An antibody Fv against a bacterial winged helix-turn-helix domain

The starting design is an antibody Fv that rests against a bacterial winged helix-turn-helix domain-containing protein, using loops from both VH and VL. All structures here are computed, and so is every verdict on whether a mutation strengthens, weakens or maintains binding.

Target: MNYYIGEAAGKVYEFLADQKNGEATISKIQKELDLSENFVNMGIGWLSHEGKADLSGKGARTKVRLTEDSAN

Starting design: VH: QVQLVESGPEMRKPGESLKISCKTSGYNFIRFPIAWVRQLPGKGLQWMGIINPGDGDTRYHPSVQGHVTMSTDSSLTTAYLQWSSLKASDTGIYYCARSLGLSTGSSTLESWGQGTLVTVSS VL: DIQLTQSPDSLAVSLGERATINCKSSQSLYDSEYQINPLAWYQHKSGQPPKLLFFWASHRASGVSDRFSGSGSGTDFTLTIDNLQAEDVALYYCQHISEDSANFGQGTKLEIK

The predicted pose of the binder on its target:
């Protein structure tokens, strides 16, 4: 795994950890982190593959939510 | 807010041992590797290595391999750098830094400690 | 084994003017699969820890003034500081990261003219 995918995941992880219920829409993540959709998707993919985030909704309402942080 | 607070200045003689610390707070300690970066007198920044507190994976720059040891204590959310036998050429400022990236090797360094001055002289 | 060479080693720029610092890698850093240049910039003021300015060549770190910009691709990278302020006096370093190591450029000293 290329190290900058882990960096994208780190940025997304910390942003979500600061959000209510650990969740935000993809568009909010992109805007607040000033990251392109591609970088956000890399980070979300990392987190999801590791079991650390879940996606829900479709289209404009797609949300990313951190799963339980400990014991992973 | 992420904080890294390093132990205070140290004075030692060549051949003595030393362990300095980097206490972290404000984030999930086991998720982000900690790097050590030094600045020797009259020199720029030199990456020394990185340790992953989650699995203990540790990587050293060749110039310090075998000379220093990196470790962590997850219950104290603290990273350590230690020497079993200091050299005068170890005199410098030692920074700990938390990676930008999750749970992998080398990474860009987002948050830094204030630095520990280590002085080694006869 | 990628080497980074910064230029100039030092520069003096008048307040309010533009400072330009270059970083050249011995090999291309560009990853076309991910469209990314994995190069970072740091500011190191005397008596303070280094501060991350940019990652992936052009992505601004948190808390970094919009007077700073990072640009470039492949082997040539630039840090630009517009409207130079007294608080910008510092050493500036570029950094490239590989899987097993991270290497800094030699540093560039920026002073007020």
């Amino acid at each position: 795994m290329n190290y900058y995918i882990g960096e994208a995941a780190g940025k997304v992880y910390e942003f979500l950890a600061d959000q209510k219920n650990g969740e935000a829409t993809i568009s909010k993540i992109q805007k607040e982190l000033d990251l392109s959709e591609n970088f956000v998707n890399m980070g979300i993919g990392w987190l999801s593959h590791e079991g650390k985030a879940d996606l829900s909704g479709k289209g404009a309402r797609t949300k990313v939510r951190l799963t339980e942080d400990s014991a992973n | 807010q992420v904080q890294l607070v390093e132990s205070g200045p140290e004075m030692r003689k060549p051949g003595e041992s030393l362990k300095i610390s980097c206490k972290t707070s404000g984030y999930n300690f086991i998720r982000f590797p900690i790097a050590w970066v030094r600045q020797l007198p009259g020199k720029g920044l030199q990456w020394m290595g990185i340790i992953n507190p989650g699995d203990g994976d540790t990587r050293y720059h060749p110039s310090v391999q075998g000379h220093v040891t990196m470790s962590t204590d997850s219950s104290l959310t603290t990273a350590y750098l230690q020497w079993s036998s200091l050299k005068a050429s170890d005199t410098g400022i030692y920074y700990c830094a938390r990676s930008l990236g999750l749970s992998t090797g080398s990474s860009t360094l987002e948050s830094w400690g204030q630095g520990t001055l280590v002085t080694v002289s006869s | 084994d990628i080497q980074l060479t910064q230029s100039p080693d030092s520069l003096a720029v008048s307040l309010g003017e533009r400072a330009t610092i270059n970083c050249k890698s011995s090999q291309s850093l560009y990853d076309s699969e991910y469209q990314i240049n994995p190069l970072a910039w740091y500011q190191h003021k005397s008596g303070q820890p280094p501060k991350l300015l940019f990652f992936w060549a052009s992505h601004r770190a948190s808390g970094v003034s919009d007077r700073f910009s990072g640009s470039g691709s492949g082997t040539d990278f630039t840090l630009t500081i517009d409207n130079l302020q007294a608080e910008d006096v510092a050493l500036y370093y570029c950094q490239h990261i590989s899987e097993d190591s991270a290497n800094f450029g030699q540093g560039t000293k920026l002073e007020i003219k």

Numbering is sequential along each chain, and binder residues carry a VH or VL label. CDR-H3 lies along the target helix running from Gly6 to Glu14. VH Ser107, VH Thr108 and VL Trp56 hydrogen-bond to target Glu7, while VH Arg98 and VH Glu110 form salt bridges with target Glu14 and Lys11, respectively. CDR-L1 covers target Tyr4, Phe39 and Met42. Each variant is compared with the parent sequence, the best design up to that point.

VH L102I alters a CDR-H3 leucine that lies against target Ala9 and Gly10 and shares a main-chain hydrogen bond with Gly6. Affinity is expected to be unchanged. Isoleucine keeps these contacts and reaches target Trp46, while VL Phe55 leaves target Lys11. Either aliphatic shape seems to fit.

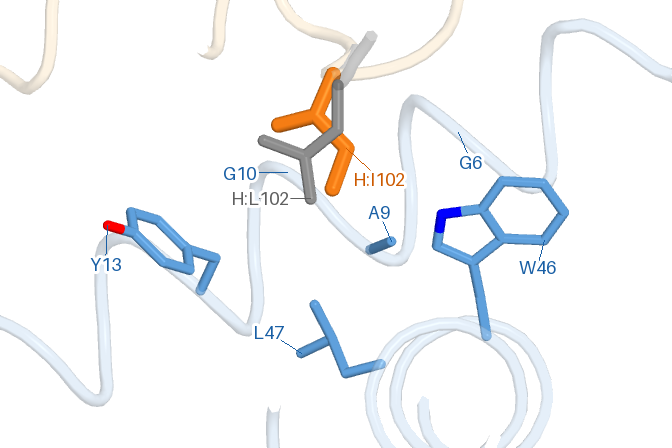
VH L102I near target Gly6, Ala9, Gly10 and Trp46, with the old side chain gray, the new one orange and target residues blue. Here and below, any dashes link polar atoms that lie close in one sampled model; a bond that most other predictions lack is treated as absent in the text.

VH S107T adds a methyl group to a serine that hydrogen-bonds to target Glu7. The variant is expected to bind about as well as the parent sequence. Threonine only grazes Glu7, so the bond appears dispensable, perhaps because the carboxylate has other partners.

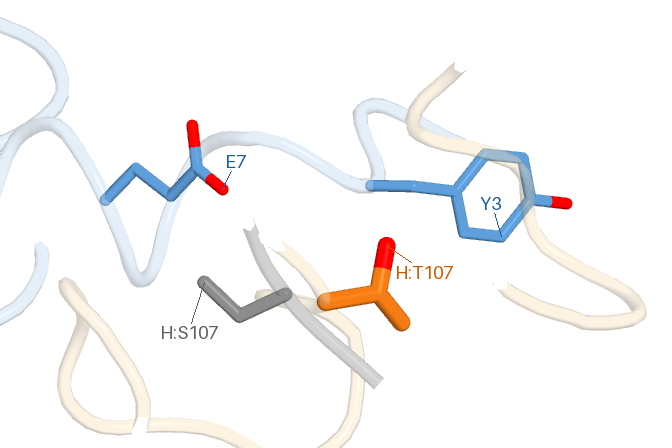
VH S107T beside target Tyr3 and Glu7.

VH R31P, F32I and T108A come together. In CDR-H1, VH Arg31 meets target Lys52 and bonds to the Asp69 backbone, and VH Phe32 touches target Tyr13 and Glu14. VH Thr108 bonds to target Glu7 through both main chain and side chain. The combination is expected to reduce affinity. No reliable pose emerges, so lost hydrogen bonds and lost aromatic surface are plausible but inseparable causes.

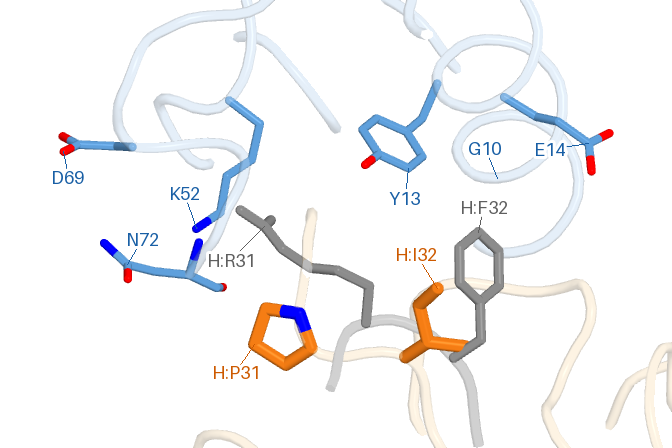
VH R31P and F32I with target Tyr13, Glu14, Lys52 and Asp69.

Another variant combines VH R98Y, at the salt bridge to target Glu14, VH S107K, at a hydrogen bond to Glu7, and VL Y34W, at a contact with target Ile5 and Met42. It is expected to be a much weaker binder. Its placement is uncertain; losing the ion pair may matter, but so may either enlarged side chain.

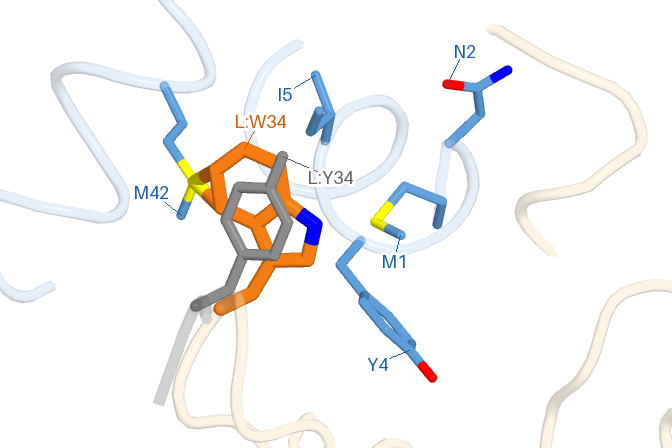
VL Y34W near target Tyr4, Ile5 and Met42.

VL D31P replaces a CDR-L1 aspartate that rests on target Tyr4 and hydrogen-bonds to it. Little change in affinity is expected. Proline makes no lasting target contact, which suggests that VL Ile36 and Pro38 cover Tyr4 adequately.

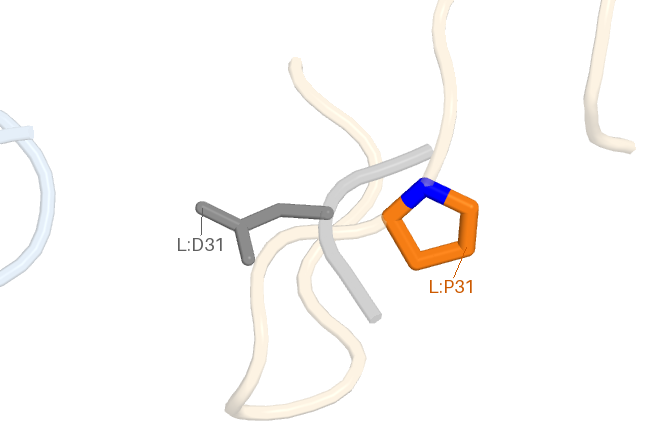
VL D31P, with the old binder laid onto the new pose and no target residue close enough to draw.

VH G101K puts a long, charged side chain where glycine brushes target Gly6 and Glu7. This mutation is expected to reduce affinity, and the complex cannot be modelled with confidence. Despite the nearby acid, there may be no room for lysine, or the loop may need glycine's flexibility.

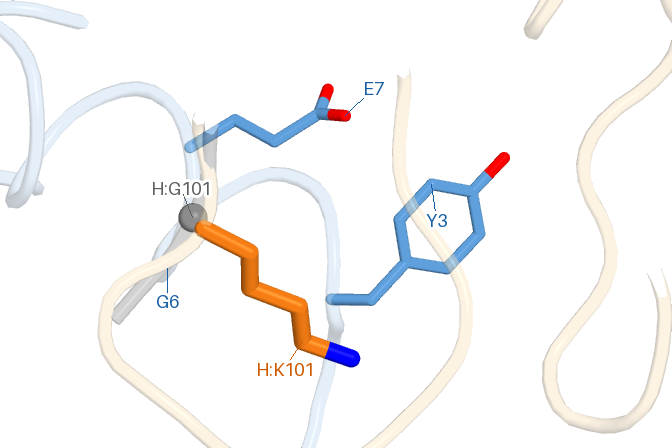
VH G101K beside target Tyr3, Gly6 and Glu7.

In CDR-L3, VL I97N makes a contact with target Tyr3 polar. The result is expected to be an equally good binder. Asparagine still meets Tyr3 and adds a hydrogen bond to target Glu7, a gain that may merely offset the cost of desolvating the amide.

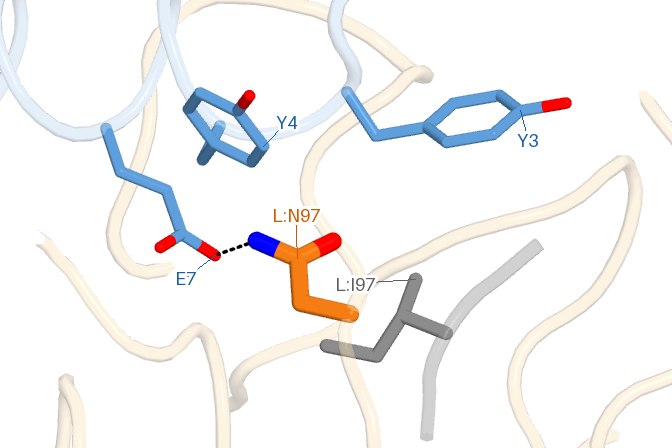
VL I97N with target Tyr3, Tyr4 and Glu7.

VH L102F, VH T108N and VL Y34I change the residues facing target Ala9 and Gly10, Glu7, and Ile5 and Met42, respectively. A large reduction in affinity is expected. Without a dependable structure, crowding of the helix by phenylalanine is only one possible explanation.

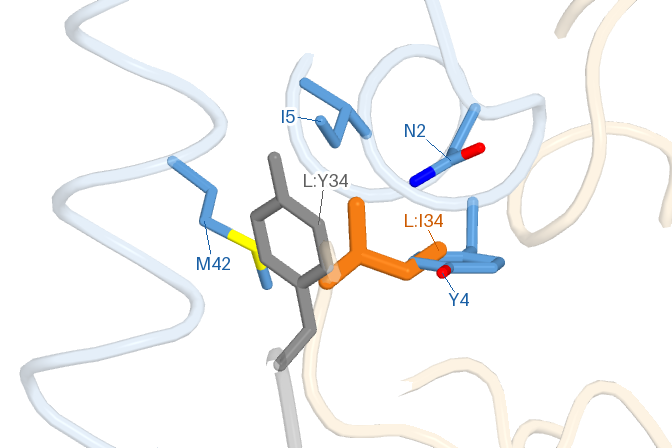
VL Y34I near target Tyr4, Ile5 and Met42, with the variant laid onto the earlier design's pose.

VH F32W enlarges the ring that touches target Tyr13 and Glu14. It is expected to enhance affinity, and the variant becomes the parent sequence. Tryptophan lies against Gly10 and Glu14. Because glycine has no side chain, it leaves an open patch on the helix, which the broad indole probably covers better than a phenyl ring.

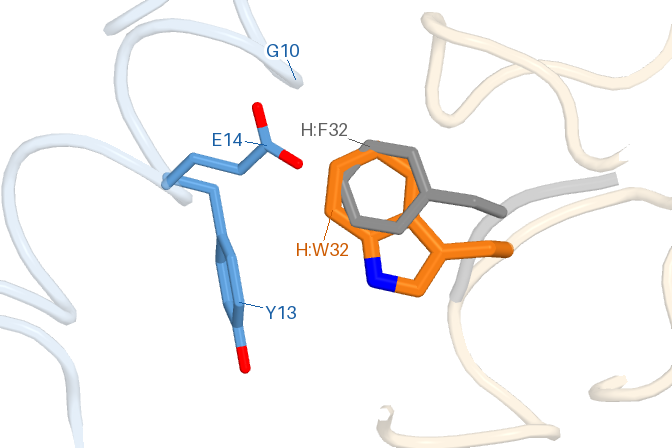
VH F32W with target Gly10, Tyr13 and Glu14.

VL H59K replaces a CDR-L2 histidine resting against target Leu35. This variant is expected to be a far weaker binder. Yet lysine forms a salt bridge with target Asp34 and bonds to the Leu33 and Asp34 backbone. These contacts do not explain the loss, though exposed polar pairs may be poor compensation for a ring against leucine.

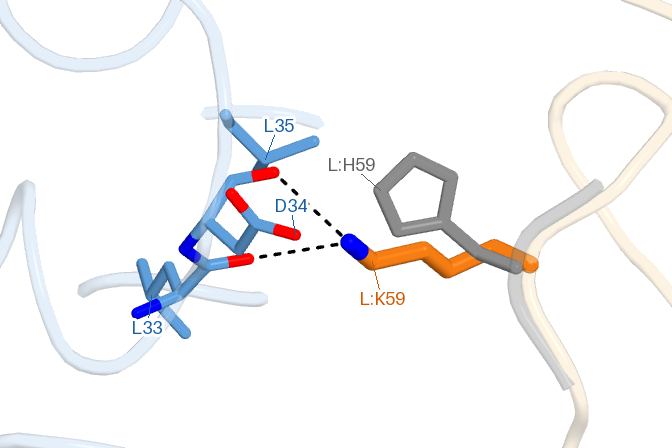
VL H59K beside target Leu33, Asp34 and Leu35.

VH R31N, W32Y and G105W are introduced together. VH Arg31 now bonds to target Tyr13 as well as Asp69, VH Trp32 covers Gly10 and Glu14, and VH Gly105 skims Tyr3. The set is expected to reduce affinity sharply, and it yields no trustworthy pose. Giving up the indole may contribute, as may new bulk in CDR-H3.

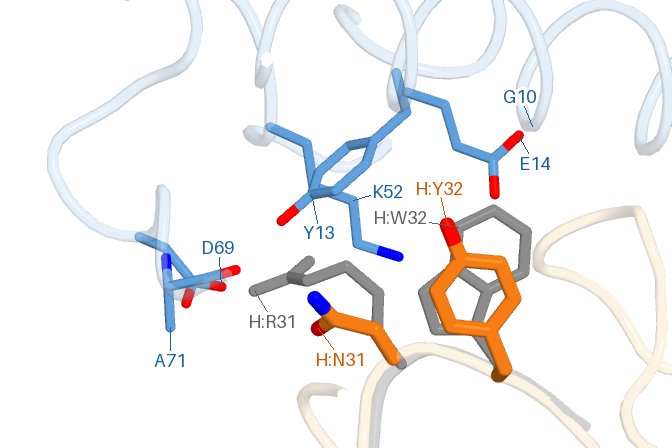
VH R31N and W32Y near target Gly10, Tyr13, Glu14 and Asp69, with the variant laid onto the earlier design's pose.

VH S106T, VL F55M and VL S98G alter, in turn, a serine at the edge of target Tyr3, a framework ring against target Lys11, and a serine with no persistent contact. Together they are expected to enhance affinity, and all are carried into the new parent sequence. VL Met55 keeps the Lys11 contact, VL Gly98 lightly meets Tyr3, and VH Thr106 stays clear of the target. VH Ser103 gains target Trp46, while VH Glu110 loses its salt bridge to Lys11. The loops may settle more favorably, but no single mutation can be credited.

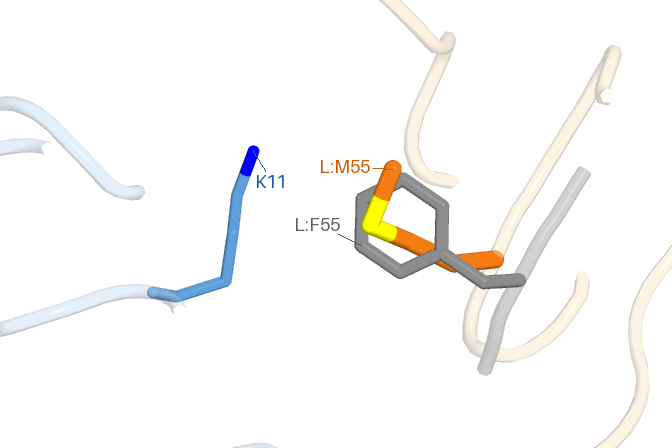
VL F55M beside target Lys11.

VH R31Y removes an arginine that touches target Tyr13 and Ser70, bonds to Asp69 and sits near the like-charged Lys52. Affinity is expected to be preserved. Tyrosine lies against Tyr13 and Lys52, and CDR-H3 trades nonpolar contact with target Trp46 for hydrogen bonds to Trp46 and Glu50. Relief of repulsion may balance the lost Asp69 bond. The parent sequence is retained.

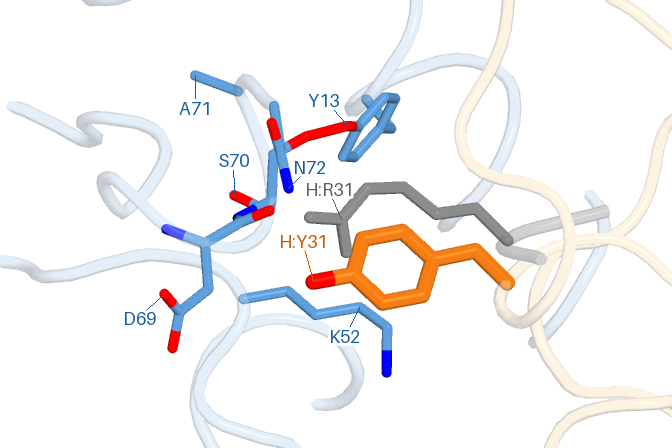
VH R31Y with target Tyr13, Lys52, Asp69 and Ser70.

VH E110H takes away a negative charge close to target Glu14. The variant is expected to be a weaker binder. Histidine makes only a glancing contact with Glu14, which leaves the decline unexplained. The glutamate may help to position CDR-H3 or complement the nearby target Lys11.

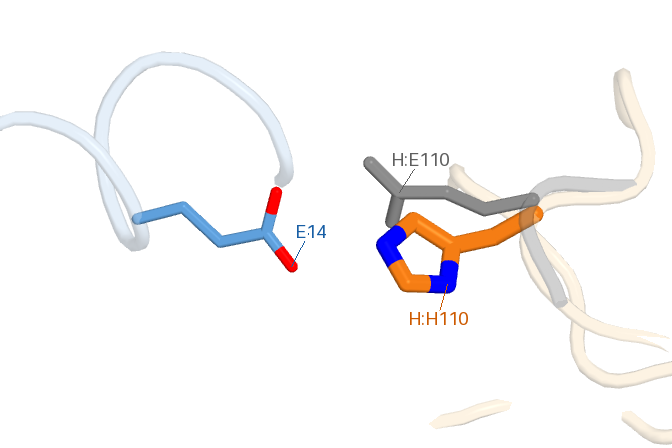
VH E110H beside target Glu14.

VH L100R, VL W56D and VL G98A affect a leucine against target Glu7, a tryptophan that bonds to Glu7 and touches Lys11, Leu35 and Phe39, and the glycine near Tyr3. Much lower affinity is expected, and the binding mode is unresolved. Replacing a well-connected indole with an acid beside Glu7 is a likely cause, though it is not tested alone.

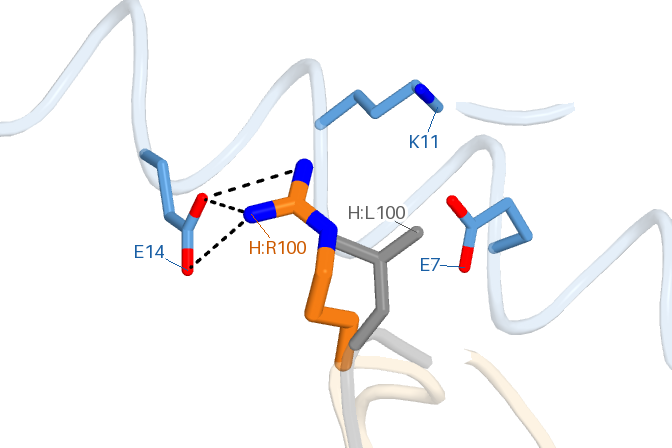
VH L100R with target Glu7, Lys11 and Glu14.

VH S107E exchanges the hydroxyl bonded to target Glu7 for a carboxylate. It is expected to reduce affinity. Glutamate contacts target Gly6 and Glu7 and bonds to the Glu7 backbone, while VH Ser103 leaves Trp46. Since threonine is tolerated without a hydrogen bond, added charge or length is the likelier problem.

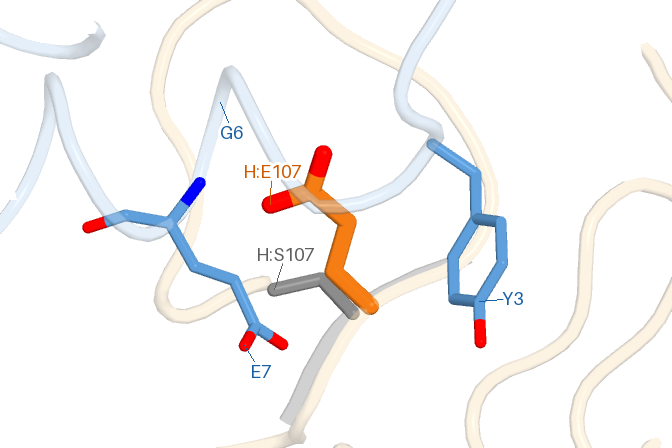
VH S107E near target Tyr3, Gly6 and Glu7.

VH N28S, R98I and L102P change a faint contact with target Asn72, the salt bridge to Glu14, and the leucine that bonds to Gly6 and now spans Ala9, Gly10, Tyr13 and Trp46. A far weaker binder is expected, with no well-defined pose. Isoleucine cannot form the ion pair, and proline lacks an amide hydrogen and constrains the loop; either could be responsible.

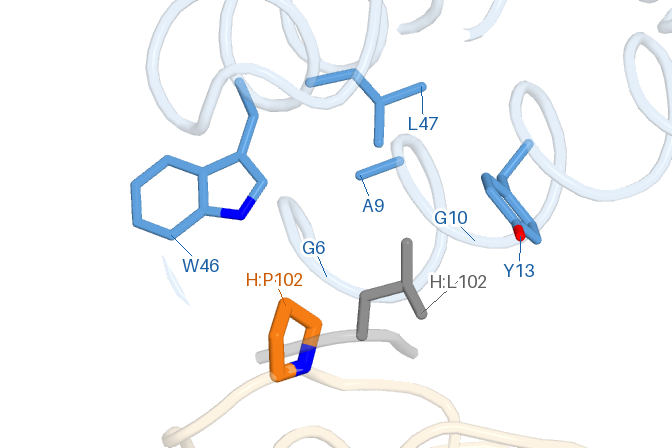
VH L102P with target Gly6, Ala9, Gly10, Tyr13 and Trp46.

The best design carries VH F32W, VH S106T, VL F55M and VL S98G. It is expected to be a much stronger binder than the starting design, although its modelled interface is only moderately certain.

Best design: VH: QVQLVESGPEMRKPGESLKISCKTSGYNFIRWPIAWVRQLPGKGLQWMGIINPGDGDTRYHPSVQGHVTMSTDSSLTTAYLQWSSLKASDTGIYYCARSLGLSTGTSTLESWGQGTLVTVSS VL: DIQLTQSPDSLAVSLGERATINCKSSQSLYDSEYQINPLAWYQHKSGQPPKLLFMWASHRASGVSDRFSGSGSGTDFTLTIDNLQAEDVALYYCQHIGEDSANFGQGTKLEIK

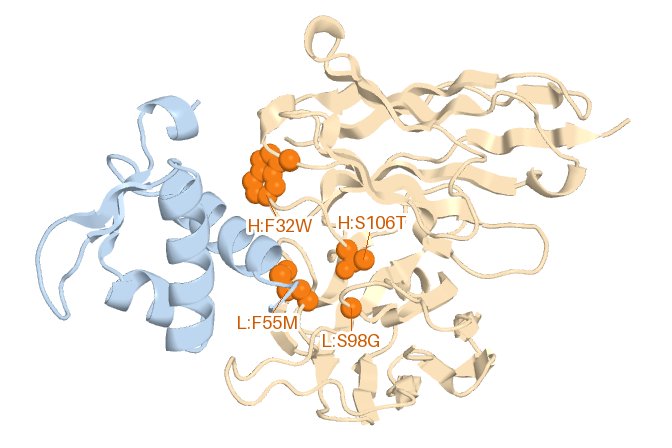
The whole final complex, with the target pale blue, the binder pale orange and side chains that differ from the start as orange spheres.

The predictions favor close coverage of the target's Gly6 to Glu14 helix: tryptophan at VH 32 over Gly10, leucine or isoleucine at VH 102, and glycine at VH 101. Target Glu7 is best met by neutral hydrogen-bond donors such as VH Thr108 and VL Trp56, with a small, uncharged side chain at VH 107. VH Arg98, paired with target Glu14, and VL Tyr34 and Trp56, against the nonpolar patch of Leu35, Phe39 and Met42, seem worth keeping, although they and VH Thr108 are changed only in combinations. VH 31, VL 31 and VL 97 allow some latitude.

The predictions disfavor lysine at VH 101 or VL 59, glutamate at VH 107 and histidine at VH 110. On this surface, neither adding a salt bridge nor removing a like charge is enough in itself to raise predicted affinity.